The target was a DUF4248 domain-containing protein from Bacteroidales: MNSFEIRTYGRTELAQLYCPNLCPESAFRKLKHWIDLYPGLRDDLSAMGLSPRSRTYTPAQVALIAGALGEP

The starting binder was a 123-residue nanobody (VHH): QVQLVESGGGVVQPGRSLRLSCAASGFTFSNAYEGWYRQAPGKQRELVASIEEKYGVINYADSVKGRFTISRDNSKNTMYLQMNSLKPEDTAVYYCARVERLSDNPGDFIYYWGQGTQVTVSS

In silico complex, binder last:
């Protein structure tokens, strides 16, 4: 199972990899919920430039998310 | 059950260095997301530095960039914080924290805190 890549993803694109059975908006909210619960993750992502208005995750942000939460 | 023990704190003059250690004991299942936090009297606890083990992602608070270095020795299950060019504003209790996943479910994690070690920087 080697299909997941560290690259730029859209906000809903990445979320749907984690939650393939949810619609884009619900998947995004679920992923956001996990990020907010995980100690330090939201703050580190913000330090890497993530904002409420960002529409993508950079490769560095994706690596941090996947390292913390596990790969989708 | 994991237990975290910080060490290396003390009283030093401005401009000097300290190295903090956070030794983890107990069985661990997965890659860790670890960090150093600090709390000065009357202030909220703040993240100082973090290290994510699987992809090697490291972050620092702006106030410590270039002065502090986080690292890990996996053979000793110990995280370090090298603190150079210490300033009076670095005075705080320093805590280590470790987050471990319990399963493939992203919401299934546990986190641990140490008891803290005091760092005092004064003339």
């Amino acid at each position: 199972m080697n299909s997941f890549e560290i690259r730029t993803y859209g906000r809903t694109e990445l979320a749907q990899l984690y939650c393939p059975n949810l619609c884009p908006e619900s998947a995004f909210r679920k992923l956001k919920h996990w990020i907010d619960l995980y100690p330090g993750l939201r703050d580190d992502l913000s330090a890497m430039g993530l904002s409420p208005r960002s529409r993508t995750y950079t490769p560095a942000q994706v690596a941090l998310i996947a390292g913390a939460l596990g790969e989708p | 059950q994991v237990q975290l023990v910080e060490s290396g704190g003390g009283v030093v003059q401005p401009g000097r260095s300290l190295r903090l250690s956070c030794a983890a004991s107990g069985f661990t299942f997965s890659n860790a997301y670890e960090g150093w936090y600090r709390q000065a009297p009357g202030k909220q606890r703040e993240l100082v530095a973090s290290i994510e083990e699987k992809y090697g992602v490291i972050n620092y608070a702006d106030s410590v960039k270039g002065r502090f270095t986080i690292s890990r020795d996996n053979s000793k299950n110990t995280m370090y914080l090298q603190m150079n060019s210490l300033k009076p504003e670095d005075t705080a209790v320093y805590y280590c924290a470790r987050v471990e996943r319990l399963s493939d479910n992203p919401g299934d994690f546990i986190y641990y805190w140490g008891q803290g070690t005091q760092v005092t920087v004064s003339s």

The site was largely helical. Target Leu41, Leu64 and Ala68 formed a nonpolar patch beside the acidic Asp44, flanked by loops carrying Tyr38, Pro39 and Glu71. The nanobody met this surface with all three of its binding loops, CDR1 to CDR3. Residues are numbered sequentially along each chain, not by an antibody scheme.

All structures were computed, and every binding effect is a prediction rather than a measurement. Each variant was made from, and compared with, the best design so far, called the template.

## Variant 1: Y33R

According to the structural model, Y33R decreased binding to the target. In CDR1, Tyr33 had rested against target Tyr38, Leu41, Leu64 and Ala68 while hydrogen bonding to Asp44. The arginine variant could not be placed reliably. Arginine could complement the acid, but was probably a poor substitute for a ring on the nonpolar patch.

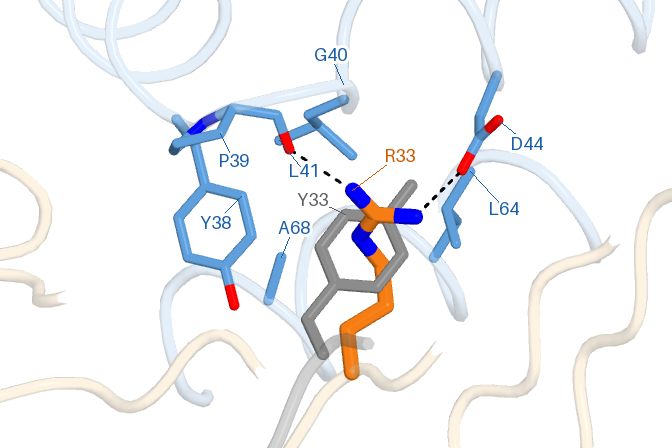
Y33R is shown with the old side chain in gray, the new one in orange, and target residues including Tyr38, Asp44 and Leu64 in blue. In every panel, a dashed line is a polar contact in that particular model; the text counts only contacts that most of the models share.

## Variant 2: P106Q

P106Q, applied to this binder, yielded a looser predicted binder. Pro106 in CDR3 had lain against target Tyr18, Trp34 and Leu69. No dependable pose emerged with glutamine, which may have cost both nonpolar packing and the loop rigidity that proline provides.

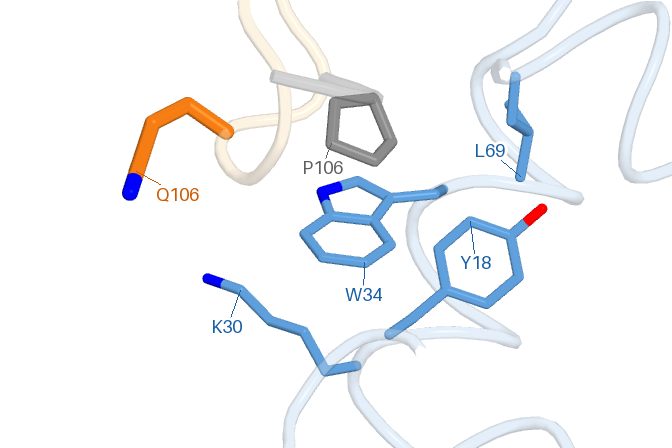
P106Q is overlaid on the template's pose beside target Tyr18, Trp34 and Leu69.

## Variant 3: Y111E

Y111E rendered the binder far more potent in predicted binding, and the change was carried forward. Tyr111 in CDR3 had packed against target Pro39, which glutamate only grazed. Binder Leu47 gained contact with target Gly40, while binder Pro106 lost target Tyr18. Removing the ring may have let the nanobody settle differently, but the glutamate's own contacts did not explain the gain.

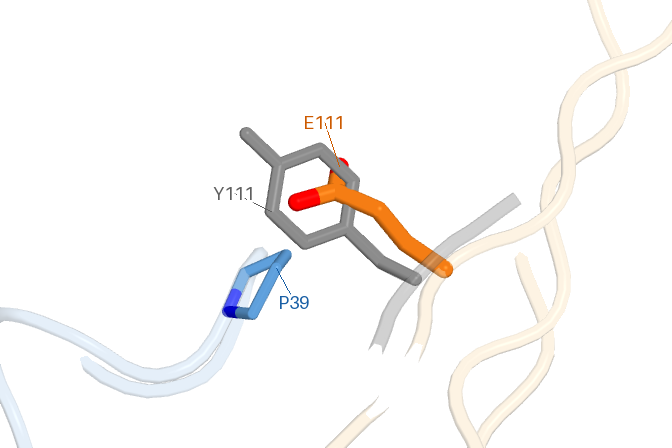
Y111E is shown beside target Pro39.

## Variant 4: E52V

In the model, E52V increased binding, and it joined Y111E in the template. Both side chains at this CDR2 position touched target Leu64 and Gly67, so valine plausibly helped by removing a charge from a nonpolar contact. Binder Tyr33 gained packing and a backbone hydrogen bond with target Gly67, and binder Tyr37 bonded to the backbone of target Pro39. In exchange, binder Tyr55, Asn59 and Arg101 lost packing against target Gly67, Asp44 and Gly70, respectively.

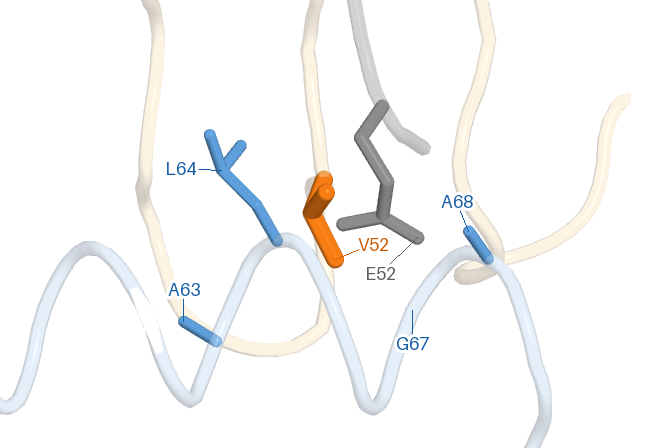
E52V is shown with target Ala63, Leu64, Gly67 and Ala68.

## Variant 5: Y33R

Applied to the updated template, Y33R yielded a much looser predicted binder. Arg33 formed a salt bridge with target Asp44 and reached Tyr38, Pro39 and Gly40, but gave up the tyrosine's contacts with target Leu41, Leu64, Gly67 and Ala68. The charge pair apparently could not repay the loss of that packing.

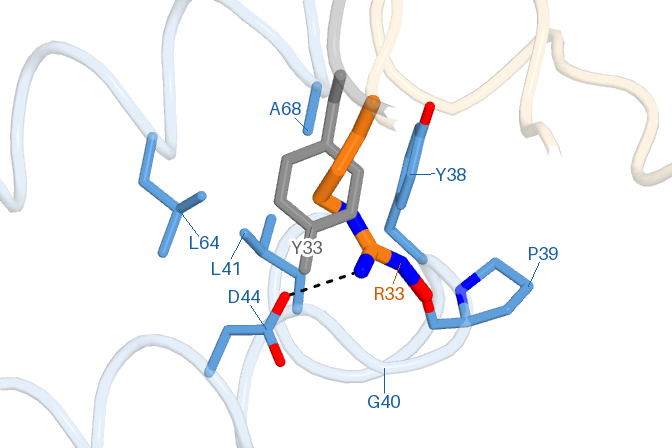
Y33R is shown among target Tyr38, Pro39, Gly40, Asp44 and Leu64.

## Variant 6: Y55R

Y55R was predicted to make the binder far less potent at binding the target. Tyr55 in CDR2 had covered target Ile6, Ala63, Ala66 and Glu71, hydrogen bonding to the last. Arginine kept target Ile6 and formed a salt bridge with Glu71 but left both alanines, and binder Tyr33 lost its hold on target Gly67. Again, a ring's coverage seemed worth more than a complementary charge.

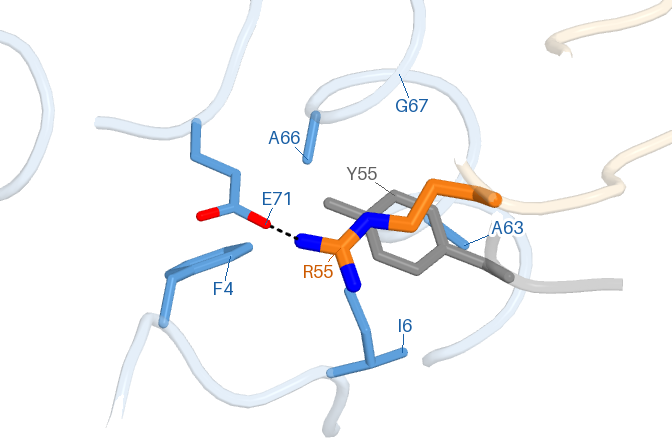
Y55R is shown with target Ile6, Ala63, Ala66 and Glu71.

## Variant 7: Y55L

According to the model, Y55L sharply decreased binding. The variant had no trustworthy pose. Leucine could not reproduce tyrosine's hydrogen bond to target Glu71, and together with the arginine result this suggested a need for both a broad ring and a polar tip.

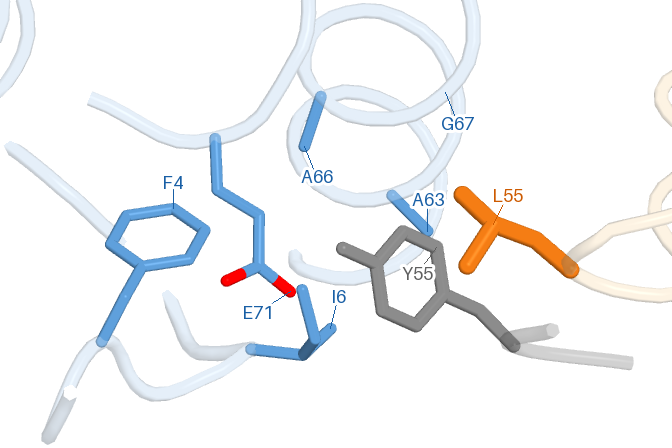
Y55L is shown near target Phe4, Ile6, Ala66 and Glu71.

## Variant 8: Y33I

Y33I yielded a binder expected to hold the target much more loosely. Its placement was too uncertain to assign contacts. Isoleucine is nonpolar, but probably could not span the patch around target Leu41 and Leu64 as tyrosine had, and it offered no hydroxyl to target Asp44.

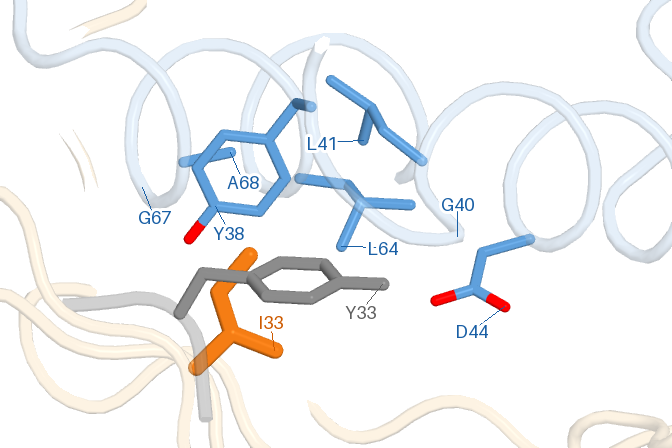
Y33I is shown among target Tyr38, Leu41, Asp44 and Leu64.

## Variant 9: F109I

F109I left the binder's predicted potency about the same, and the template was retained. Phe109 in CDR3 had leaned on target Leu37 and Pro39. Isoleucine only brushed these and target Tyr38, and binder Arg101 lost packing against target Leu69. Close aromatic packing therefore seemed dispensable here.

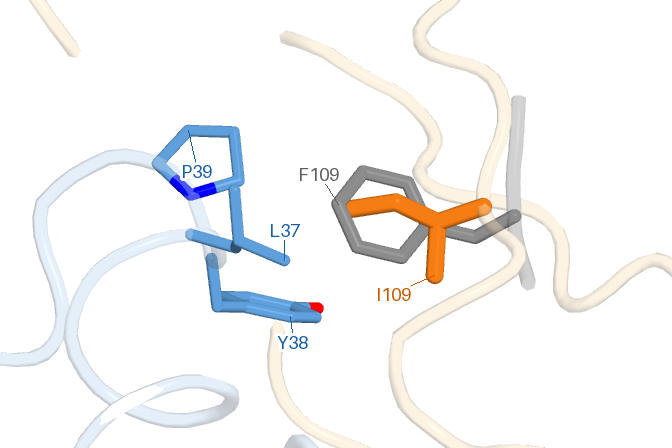
F109I is shown beside target Leu37, Tyr38 and Pro39.

## Variant 10: R101F

In the structural model, R101F left binding essentially unaffected, and it was not kept. Arg101 in CDR3 had touched target Leu69 and hydrogen bonded to its backbone. Phenylalanine kept the packing, lost the bond and added contact with target Tyr38, apparently an even trade.

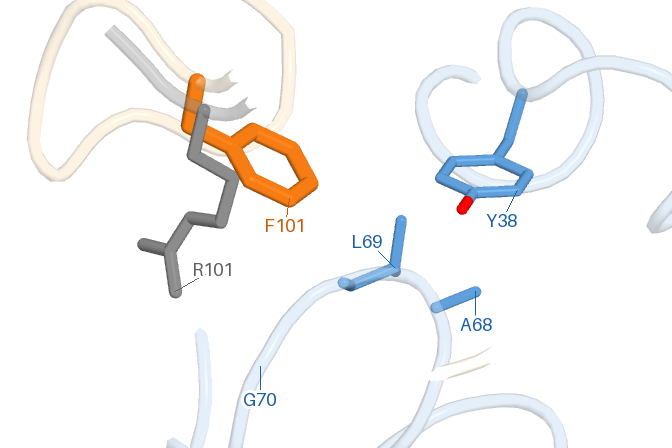
R101F is shown with target Tyr38, Ala68, Leu69 and Gly70.

## Variant 11: N59L

N59L, applied to the template, gave a far looser predicted binder. Asn59 in CDR2 had hydrogen bonded to both the side chain and backbone of target Asp44 while touching Met48. Leucine gave no reliable pose. Although similar in size, its side chain could make neither bond, which probably accounted for the loss.

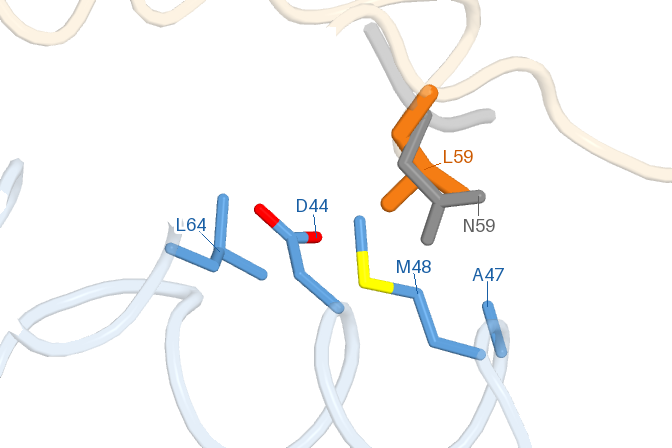
N59L is shown near target Asp44, Ala47, Met48 and Leu64.

## Variant 12: N59R

N59R rendered the binder much less potent in computed binding. Arginine lay against target Asp44, Met48 and Leu64 and replaced asparagine's hydrogen bonds with a salt bridge to Asp44. Binder Val57 lost target Ala63, and binder Phe109 lost target Pro39. The position appeared to suit a compact polar group better than a long charged one.

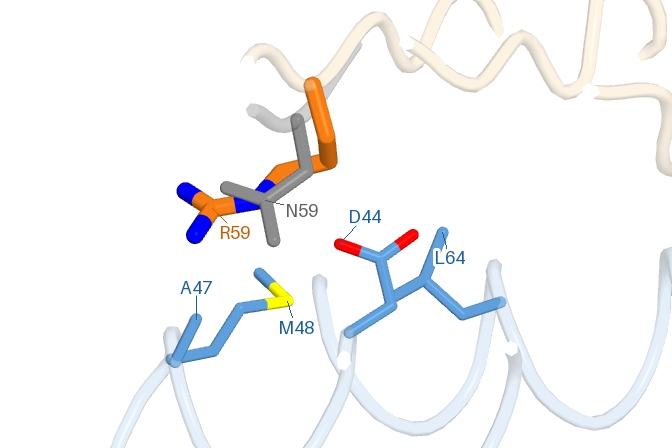
N59R is shown with target Asp44, Met48 and Leu64.

## Variant 13: F109D

The model indicated that F109D greatly decreased binding. The variant could not be positioned with confidence. Since isoleucine had been tolerated, the likely problem was placing a short, charged group against nonpolar target Leu37 and Pro39, more than losing the ring.

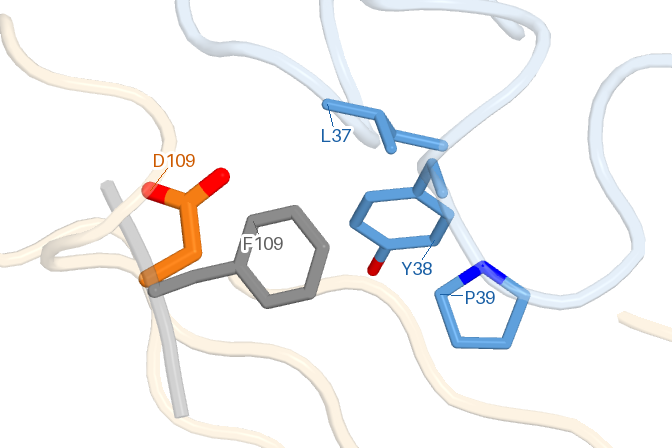
F109D is overlaid on the template's pose beside target Leu37, Tyr38 and Pro39.

## Variant 14: S50L

S50L yielded a much looser binder in the prediction. Ser50 in CDR2 had hydrogen bonded to target Asp44, whereas leucine pressed against that acid and target Leu64. Binder Tyr37 switched its hydrogen bond from target Pro39 to Asp44, and binder Tyr33 lost target Gly67. The lost hydroxyl and the added bulk may both have mattered.

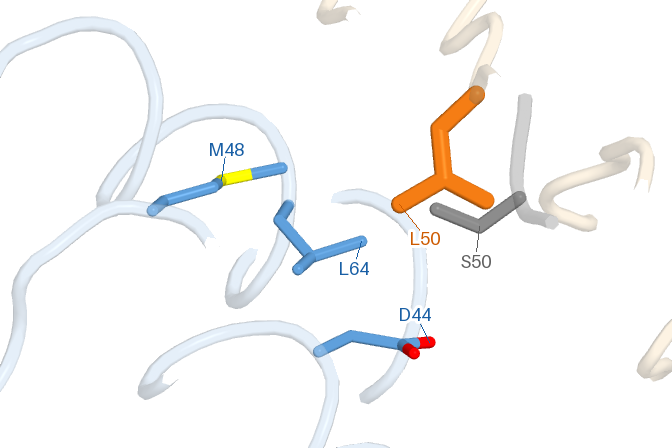
S50L is shown beside target Asp44, Met48 and Leu64.

## Variant 15: S50K

S50K was predicted to render the binder far less potent. No credible pose was found. Lysine could in principle pair with target Asp44, but was probably too long for the space serine had occupied.

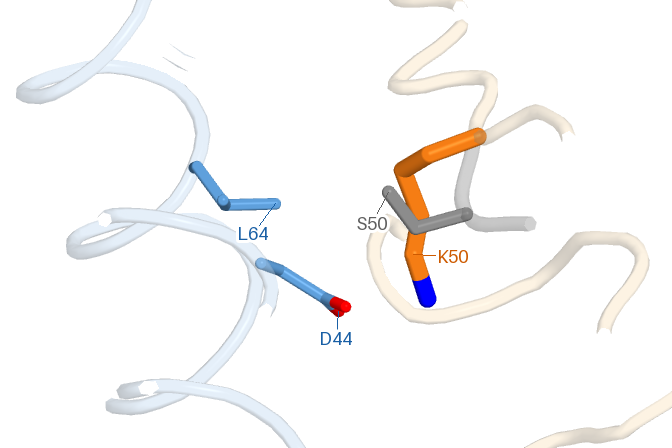
S50K is shown with target Asp44 and Leu64.

## Variant 16: I58T

According to the model, I58T strongly decreased binding. Both residues at this CDR2 position made only glancing contact with target Met48, so direct contacts did not explain the result. Binder Tyr33 traded target Gly67 for new contacts with Gly40 and Asp44, binder Tyr55 regained target Gly67, and binder Tyr37 lost its bond to target Pro39. Ile58 may have supported the binder's shape from within.

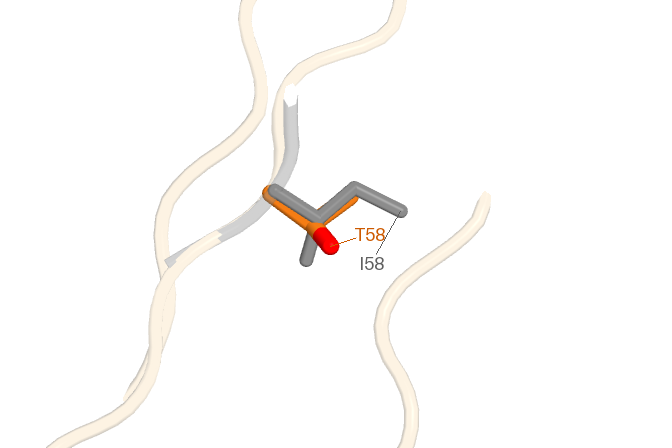
I58T is shown with no target residue close enough to be drawn.

## Variant 17: S50H

S50H, applied to the template, produced a far looser predicted binder. Its pose remained uncertain. Histidine can form hydrogen bonds, so its poor showing alongside leucine and lysine suggested that small size mattered next to target Asp44.

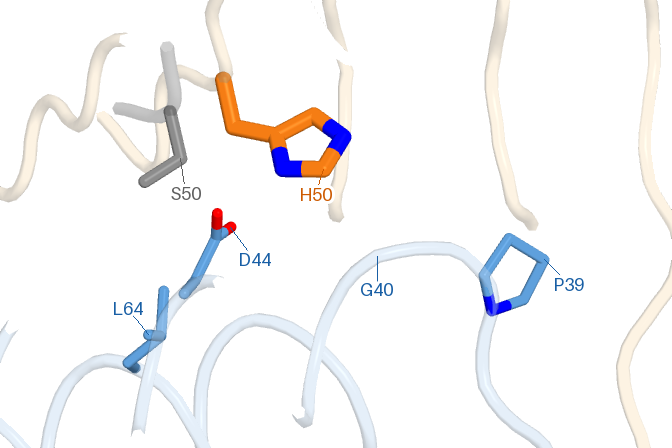
S50H is shown among target Pro39, Gly40, Asp44 and Leu64.

## The resulting design

The best design was variant 4, which carried Y111E and E52V, had a confidently modelled interface, and was predicted to bind far better than the starting nanobody: QVQLVESGGGVVQPGRSLRLSCAASGFTFSNAYEGWYRQAPGKQRELVASIVEKYGVINYADSVKGRFTISRDNSKNTMYLQMNSLKPEDTAVYYCARVERLSDNPGDFIEYWGQGTQVTVSS

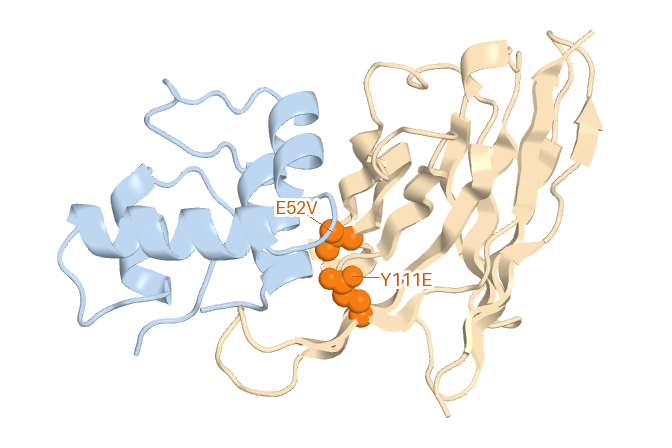
The final complex is shown with the target in pale blue, the binder in pale orange, and the side chains changed by E52V and Y111E as orange spheres.

## What the target wants from a binder

The predictions favored tyrosines at binder positions 33 and 55, each combining broad nonpolar contact with a hydrogen bond to a target acid, Asp44 and Glu71 respectively. They also favored compact polar partners for target Asp44, supplied by binder Ser50 and Asn59. Against target Leu64 and Gly67, a small nonpolar valine at binder position 52 did better than glutamate.

Elsewhere on the binder, the models preferred proline to glutamine at 106 and a nonpolar side chain at 109, while 101 accepted arginine or phenylalanine. Glu111 and Ile58 were both strongly favored over the one alternative seen at each, although their direct contacts did not show why.

The predictions argued against bulk at binder position 50, an acid at 109, and aliphatic replacements at 33, 55 or 59. They also argued against pursuing the target's acids with long basic side chains: arginine at 33, 55 and 59 made the salt bridge, yet predicted binding fell steeply in each case.